A nanobody against ribosomal protein bS16

The target was small ribosomal subunit protein bS16 from candidate-phyla bacteria.

Target sequence: MVKIRLAKVGKKNRPAYRIVAINSQSKRNGRSLDILGHFDPFQKEAGRFAVDKERLNKWIENGAQLSKAVSDLLDGVYKFSPYHGSTKKT

Starting nanobody, numbered sequentially: QVQLQESGGGLVQPGSSLRLSCAASGFPDNLIAMAWVRQAPGKGPEWVSSINYSHINKWYATSVKGRFSISRDNPSKTLYLQMNSLRPEDSAVYYCARDLLLSVDNKREYRGQGTQVTVSS

Modelled complex:
Amino acid sequence: MVKIRLAKVGKKNRPAYRIVAINSQSKRNGRSLDILGHFDPFQKEAGRFAVDKERLNKWIENGAQLSKAVSDLLDGVYKFSPYHGSTKKT
Amino acid sequence: QVQLQESGGGLVQPGSSLRLSCAASGFPDNLIAMAWVRQAPGKGPEWVSSINYSHINKWYATSVKGRFSISRDNPSKTLYLQMNSLRPEDSAVYYCARDLLLSVDNKREYRGQGTQVTVSS
């Protein structure tokens, strides 16, 4: 099953993302099948979010599923929160 | 109740321009991502263009890029498609809709009755 999701590429305190098509059986370090765009929450305007919509639509027509994050980005309602990476120590 | 109503189609010659409109009524304030889709006789729907709520992101099919321009006016809840340099292969019924391809698990589609565009010499 192919999924369309965000793949992190930035630093821990300055995350940035690629929008990728990836086999859902692949592990986190598996190769993506296609790189469709990017989301950089620290950029402004046109540099913040871009996607090749025609290639994205073709993946979806062929059965790929969107993550909620990507769906919300496309709608323009995605809420980026850099805040929650909390850890618990014992 | 939600209604979308397309207008502005017609019969024109190749190279002409048309401007399609889509008026929303009964719609809660959620013209989030909207799309134009067209369907020629005997063919499946073809995605033409999309625009998100902020107007910052606009997308076009390769077949129409550089000739068509999507826009929206959020206060009047109206979506537009400016079509320039029309070709016979642009002939179709044009629908506005919520961008179906963005909500794959929710097949609820808001679309109107469509407006016919016919490009013929």

Every structure and binding effect described here was computed rather than measured.

The first mutant combined Y53F, R98S and L101M, and with these present the binder's hold was predicted to loosen greatly against the starting baseline. Binder Y53 had grazed target D75, R98 had formed a salt bridge with it, and L101 had rested against target N57. No reliable pose remained. The lost charge pair was a plausible cause, but the three mutations could not be separated.

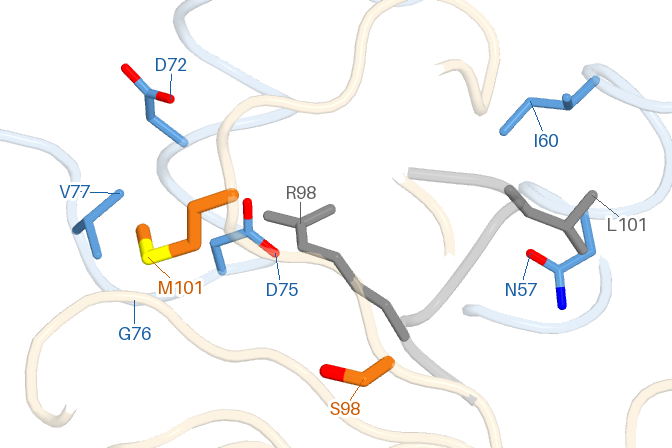
L101M and R98S are laid onto the earlier pose near target N57 and D75, with old side chains gray, new ones orange and target residues blue. Only one of the repeated predictions is pictured each time, with dashes for its possible hydrogen bonds; some don't hold up in repeat predictions, and the text doesn't count them.

D99N likely disfavored complex formation, and strongly. In the binder's CDR3 loop, D99 had made a salt bridge with target K53. Asparagine kept nearly the same shape without the charge, so the failure to find a dependable pose suggested that the charge itself mattered.

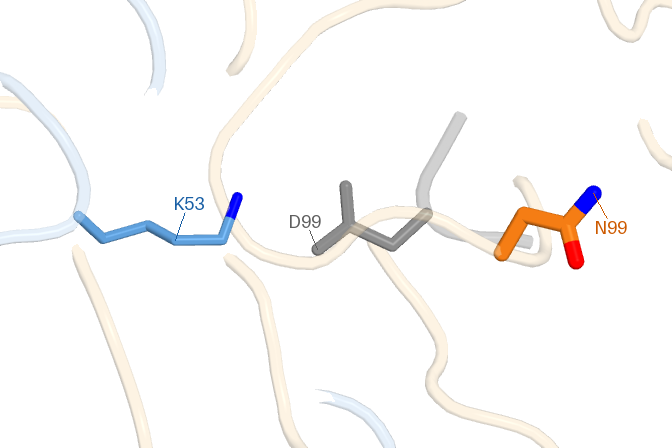
D99N is overlaid on the earlier pose beside target K53.

According to the model, W59K likely diminished binding severely. This CDR2 tryptophan had lain against target F49, V51, K53 and L74, whereas the mutant could not be placed with confidence. A flexible, charged lysine was probably a poor cover for this largely nonpolar patch.

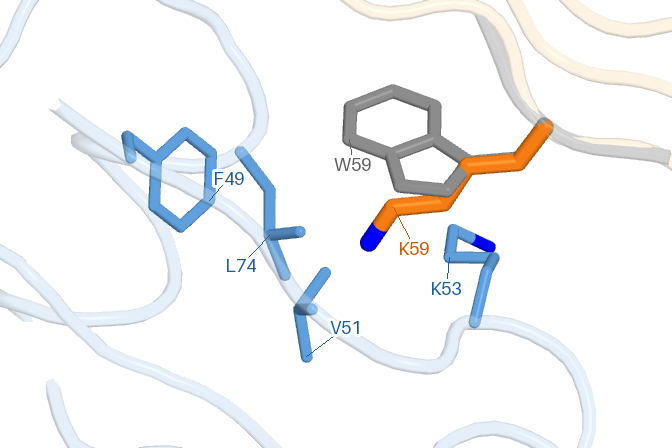
W59K is shown on the earlier pose with target F49, V51, K53 and L74.

R98Y appeared highly detrimental to predicted binding. Tyrosine offered bulk and a hydroxyl, but no positive charge to replace the CDR3 arginine's pairing with target D75. No trustworthy pose emerged, so changing R98 alone was enough to undo the modelled complex.

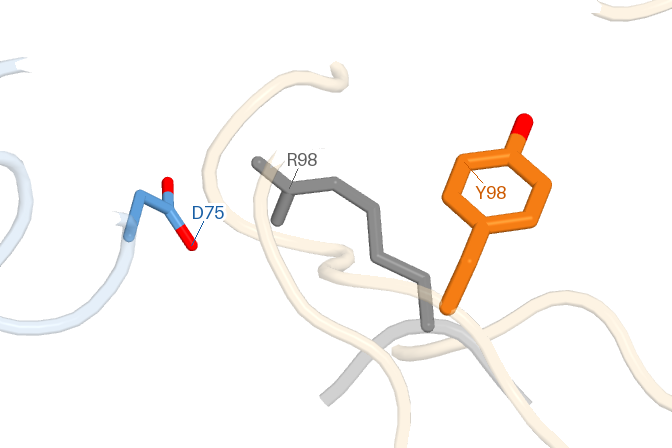
R98Y is superimposed on the earlier pose next to target D75.

With W59D, computed binding went down sharply. The binder lost the ring that had covered target F49, V51, K53 and L74, and its placement became uncertain. Although aspartate could in principle attract the lysine, it was presumably too short and too costly to bury among the nonpolar residues.

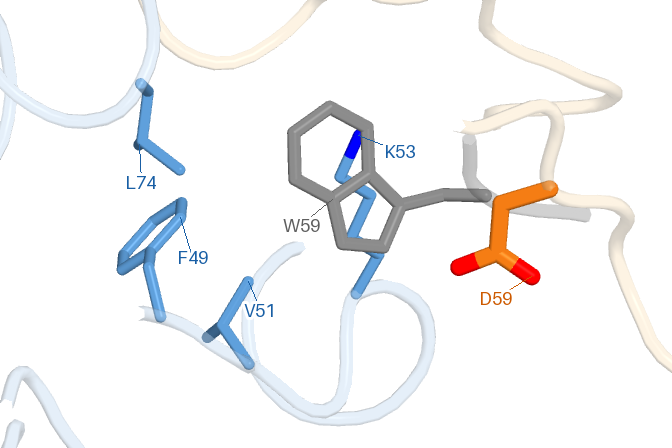
W59D is shown with target F49, V51, K53 and L74.

Once N52I was present, the binder's grip was expected to weaken greatly. The CDR2 asparagine had only brushed target L74, D75 and G76, yet the mutant had no convincing pose. Such faint contacts did not explain the loss, though a branched, nonpolar side chain may have fitted the space poorly.

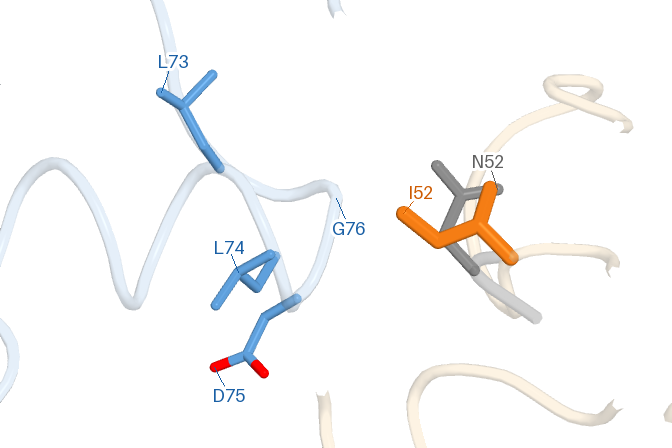
N52I is shown beside target L73, L74, D75 and G76.

D99A likely worked strongly against complex formation. Alanine removed the binder carboxylate that had paired with target K53, and the model settled on no clear arrangement. Together with D99N, this pointed to a need for negative charge here.

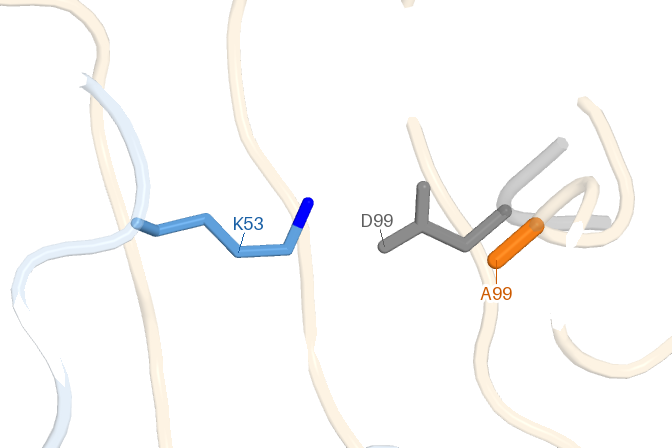
D99A is placed on the earlier pose near target K53.

Judging by the model, W59Y likely weakened binding by a wide margin. Even this aromatic replacement gave no reliable pose against target F49, V51, K53 and L74. All three substitutions of binder W59 were consistent with a patch that needed the full breadth of an indole ring.

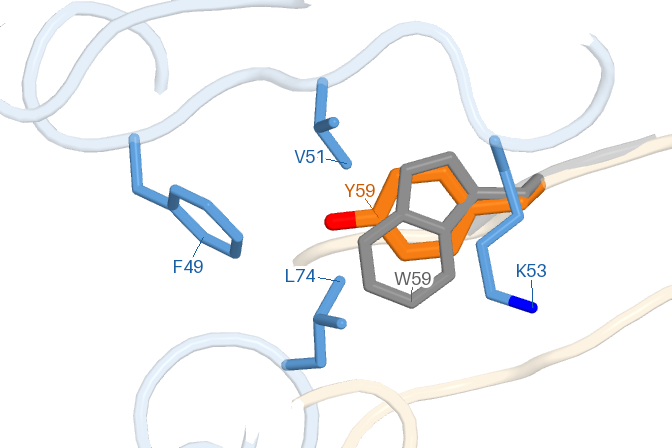
W59Y is overlaid on the earlier pose among target F49, V51, K53 and L74.

Y53T appeared beneficial to predicted binding and became the new baseline. Where the CDR2 tyrosine had merely skimmed target D75, threonine formed a hydrogen bond to that residue's backbone. Binder I32 lost its packing against D75, but the new bond may have more than compensated.

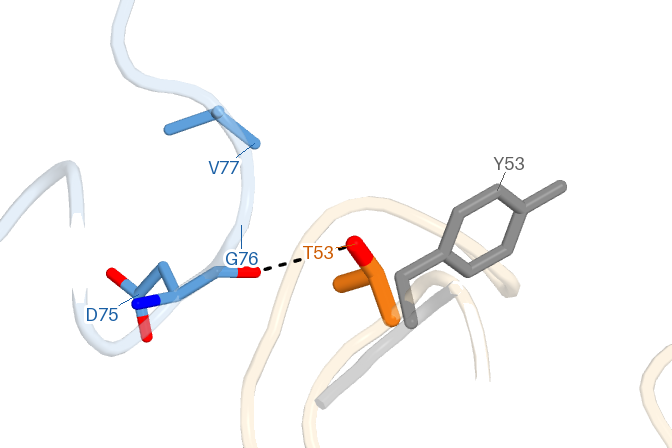
Y53T is shown with target D75, G76 and V77.

With L100V, computed binding stayed about level, and the mutation was not kept. The CDR3 leucine had made glancing contact with target K53, N57, L66 and L74, while the shorter valine made no lasting contact. Leucine had apparently contributed little.

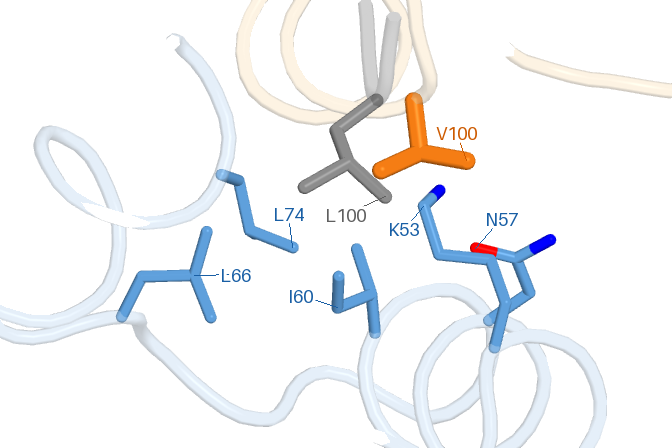
L100V is shown near target K53, N57, I60, L66 and L74.

When N52W was present, the hold on the target was predicted to slacken greatly. Binder N52 now sat against target D75 in the baseline, and tryptophan reached both L74 and D75. However, the pose shifted, bringing binder L102 against target L66 and breaking the backbone hydrogen bond from binder A33 to D75. The larger ring seemed to gain contact at the cost of alignment.

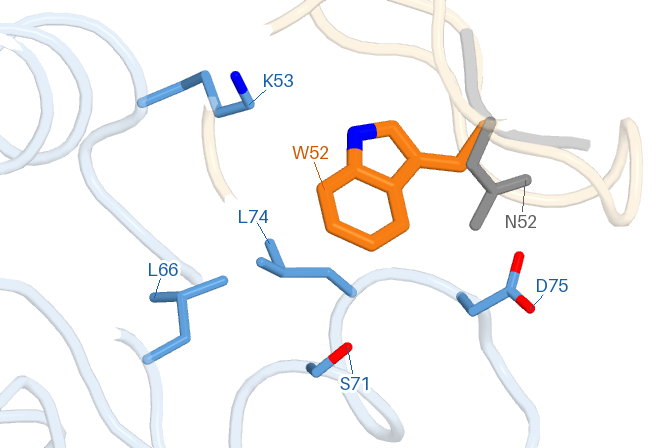
N52W is shown with the old binder laid onto the new pose, near target L66, L74 and D75.

L100R likely favored complex formation, and it joined Y53T in the baseline. Unlike the loosely engaged leucine, arginine lay against target I60, L66 and L74, hydrogen-bonded to S71 and formed a salt bridge with D75. Its long hydrocarbon stem and charged tip plausibly suited a site where nonpolar surface adjoined polar groups.

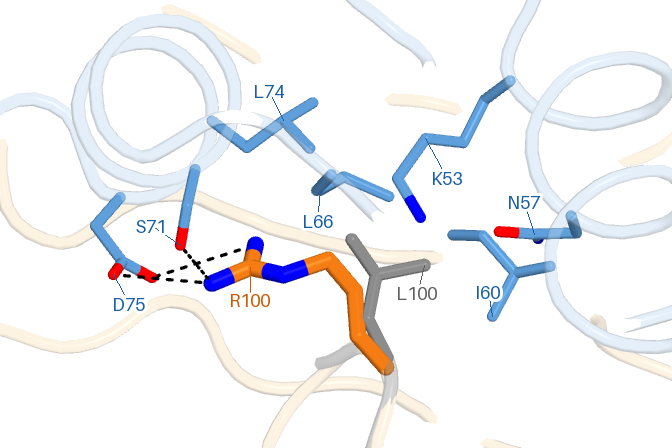
L100R is shown among target residues including I60, L66, S71, L74 and D75.

By the model's account, L31K likely had little effect on binding, and the baseline stood. Leucine and lysine at this CDR1 position both only grazed target D75 and V77. The added charge formed no salt bridge, despite the nearby aspartate.

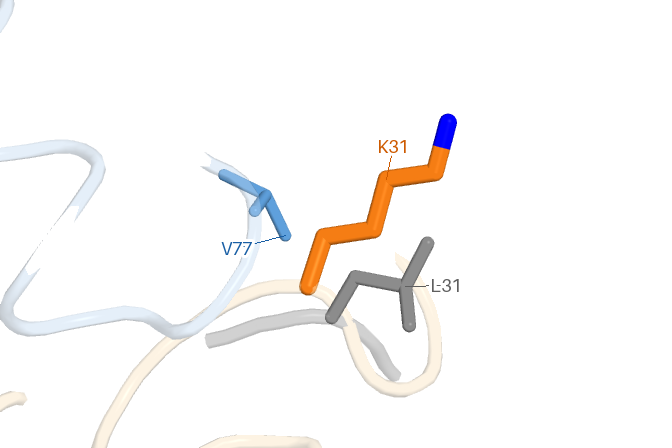
L31K is shown beside target V77.

N52Q, I56V and R100V together appeared very damaging to predicted binding. Binder N52 had packed against target D75 and G76, R100 had spanned the site from target I60 to D75, and I56 in CDR2 had lacked a steady partner. The mutant had no credible pose. Losing the arginine probably hurt, and glutamine may have crowded position 52, but neither effect was isolated.

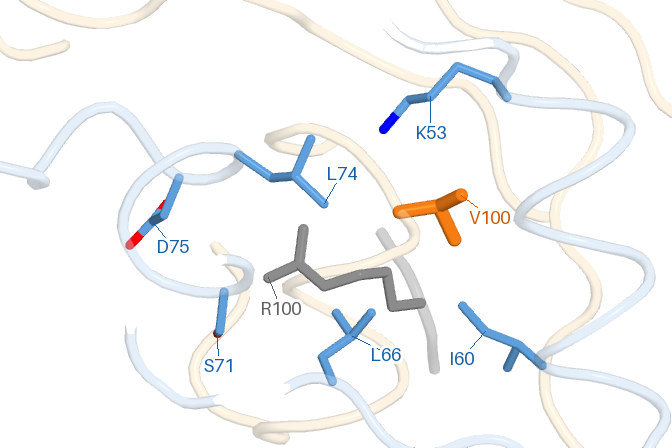
R100V is shown with target K53, I60, L66, S71, L74 and D75.

With L31K, T53Y and H55G combined, computed binding went up, and all three entered the baseline. Binder K31 still only brushed target D75 and V77. The restored tyrosine kept the backbone-to-backbone hydrogen bond that threonine had made with D75, and position 55 in CDR2 had no steady contact before or after. Binder N52 ceased to pack against D75. These contacts did not explain the gain. Glycine may have eased the loop's conformation, but no single mutation could be credited.

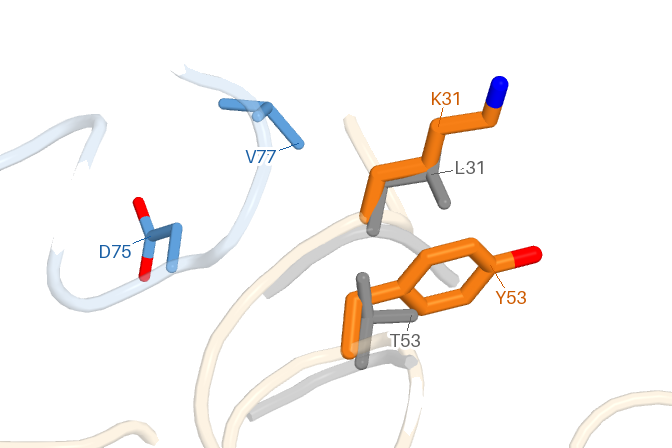
T53Y and L31K are shown near target D75 and V77.

With N57F in place, the binder's hold was predicted to loosen, and the mutation was dropped. Both the CDR2 asparagine and its replacement rested against target F49. The aromatic ring found no additional partner, and the contacts left the reason for the decline unclear.

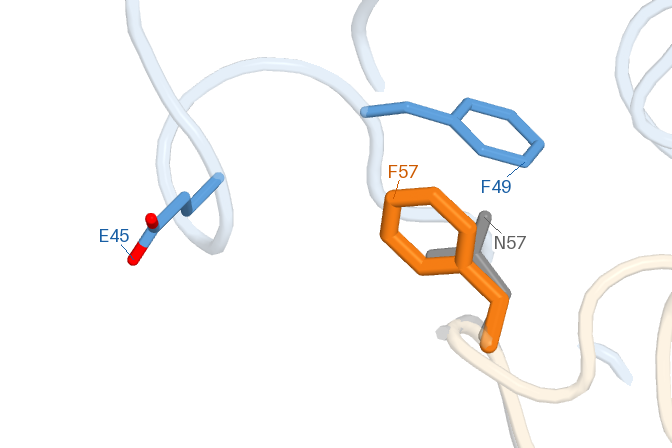
Binder N57F is shown beside target E45 and F49.

The best design overall carried L31K, H55G and L100R, with position 53 back at tyrosine. It had a confidently modelled interface and was predicted to bind far better than the starting nanobody.

Final sequence: QVQLQESGGGLVQPGSSLRLSCAASGFPDNKIAMAWVRQAPGKGPEWVSSINYSGINKWYATSVKGRFSISRDNPSKTLYLQMNSLRPEDSAVYYCARDRLLSVDNKREYRGQGTQVTVSS

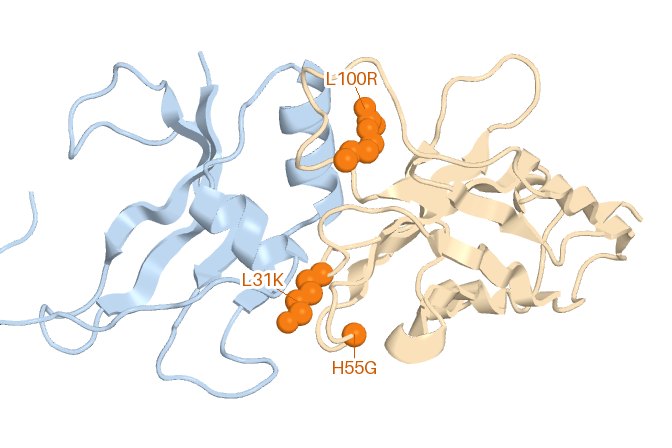
The whole final complex is shown with the target pale blue, the binder pale orange and the side chains that differ from the start as orange spheres.

The predictions favored a binder that met this target's nonpolar patch with a broad ring and its charges with opposite ones. Binder W59 covered target F49, V51, K53 and L74, while a positive R98 paired with target D75 and a negative D99 with target K53. In the binder's framework, W47 lay against target K53, E54 and N57, and T62 hydrogen-bonded to target E54, although neither position was varied.

Around this core, the model preferred asparagine at binder positions 52 and 57, against target G76 and F49 respectively. Binder A33 and Y53 held target D75 through their backbones, and position 53 could make that bond as either threonine or tyrosine. Arginine was favored over leucine at binder position 100, though its contacts were not among the firm ones in the final model. The changes to avoid, by these predictions, were neutralizing R98 or D99, shrinking or charging W59, placing a bulkier or nonpolar side chain at position 52, and putting phenylalanine at position 57.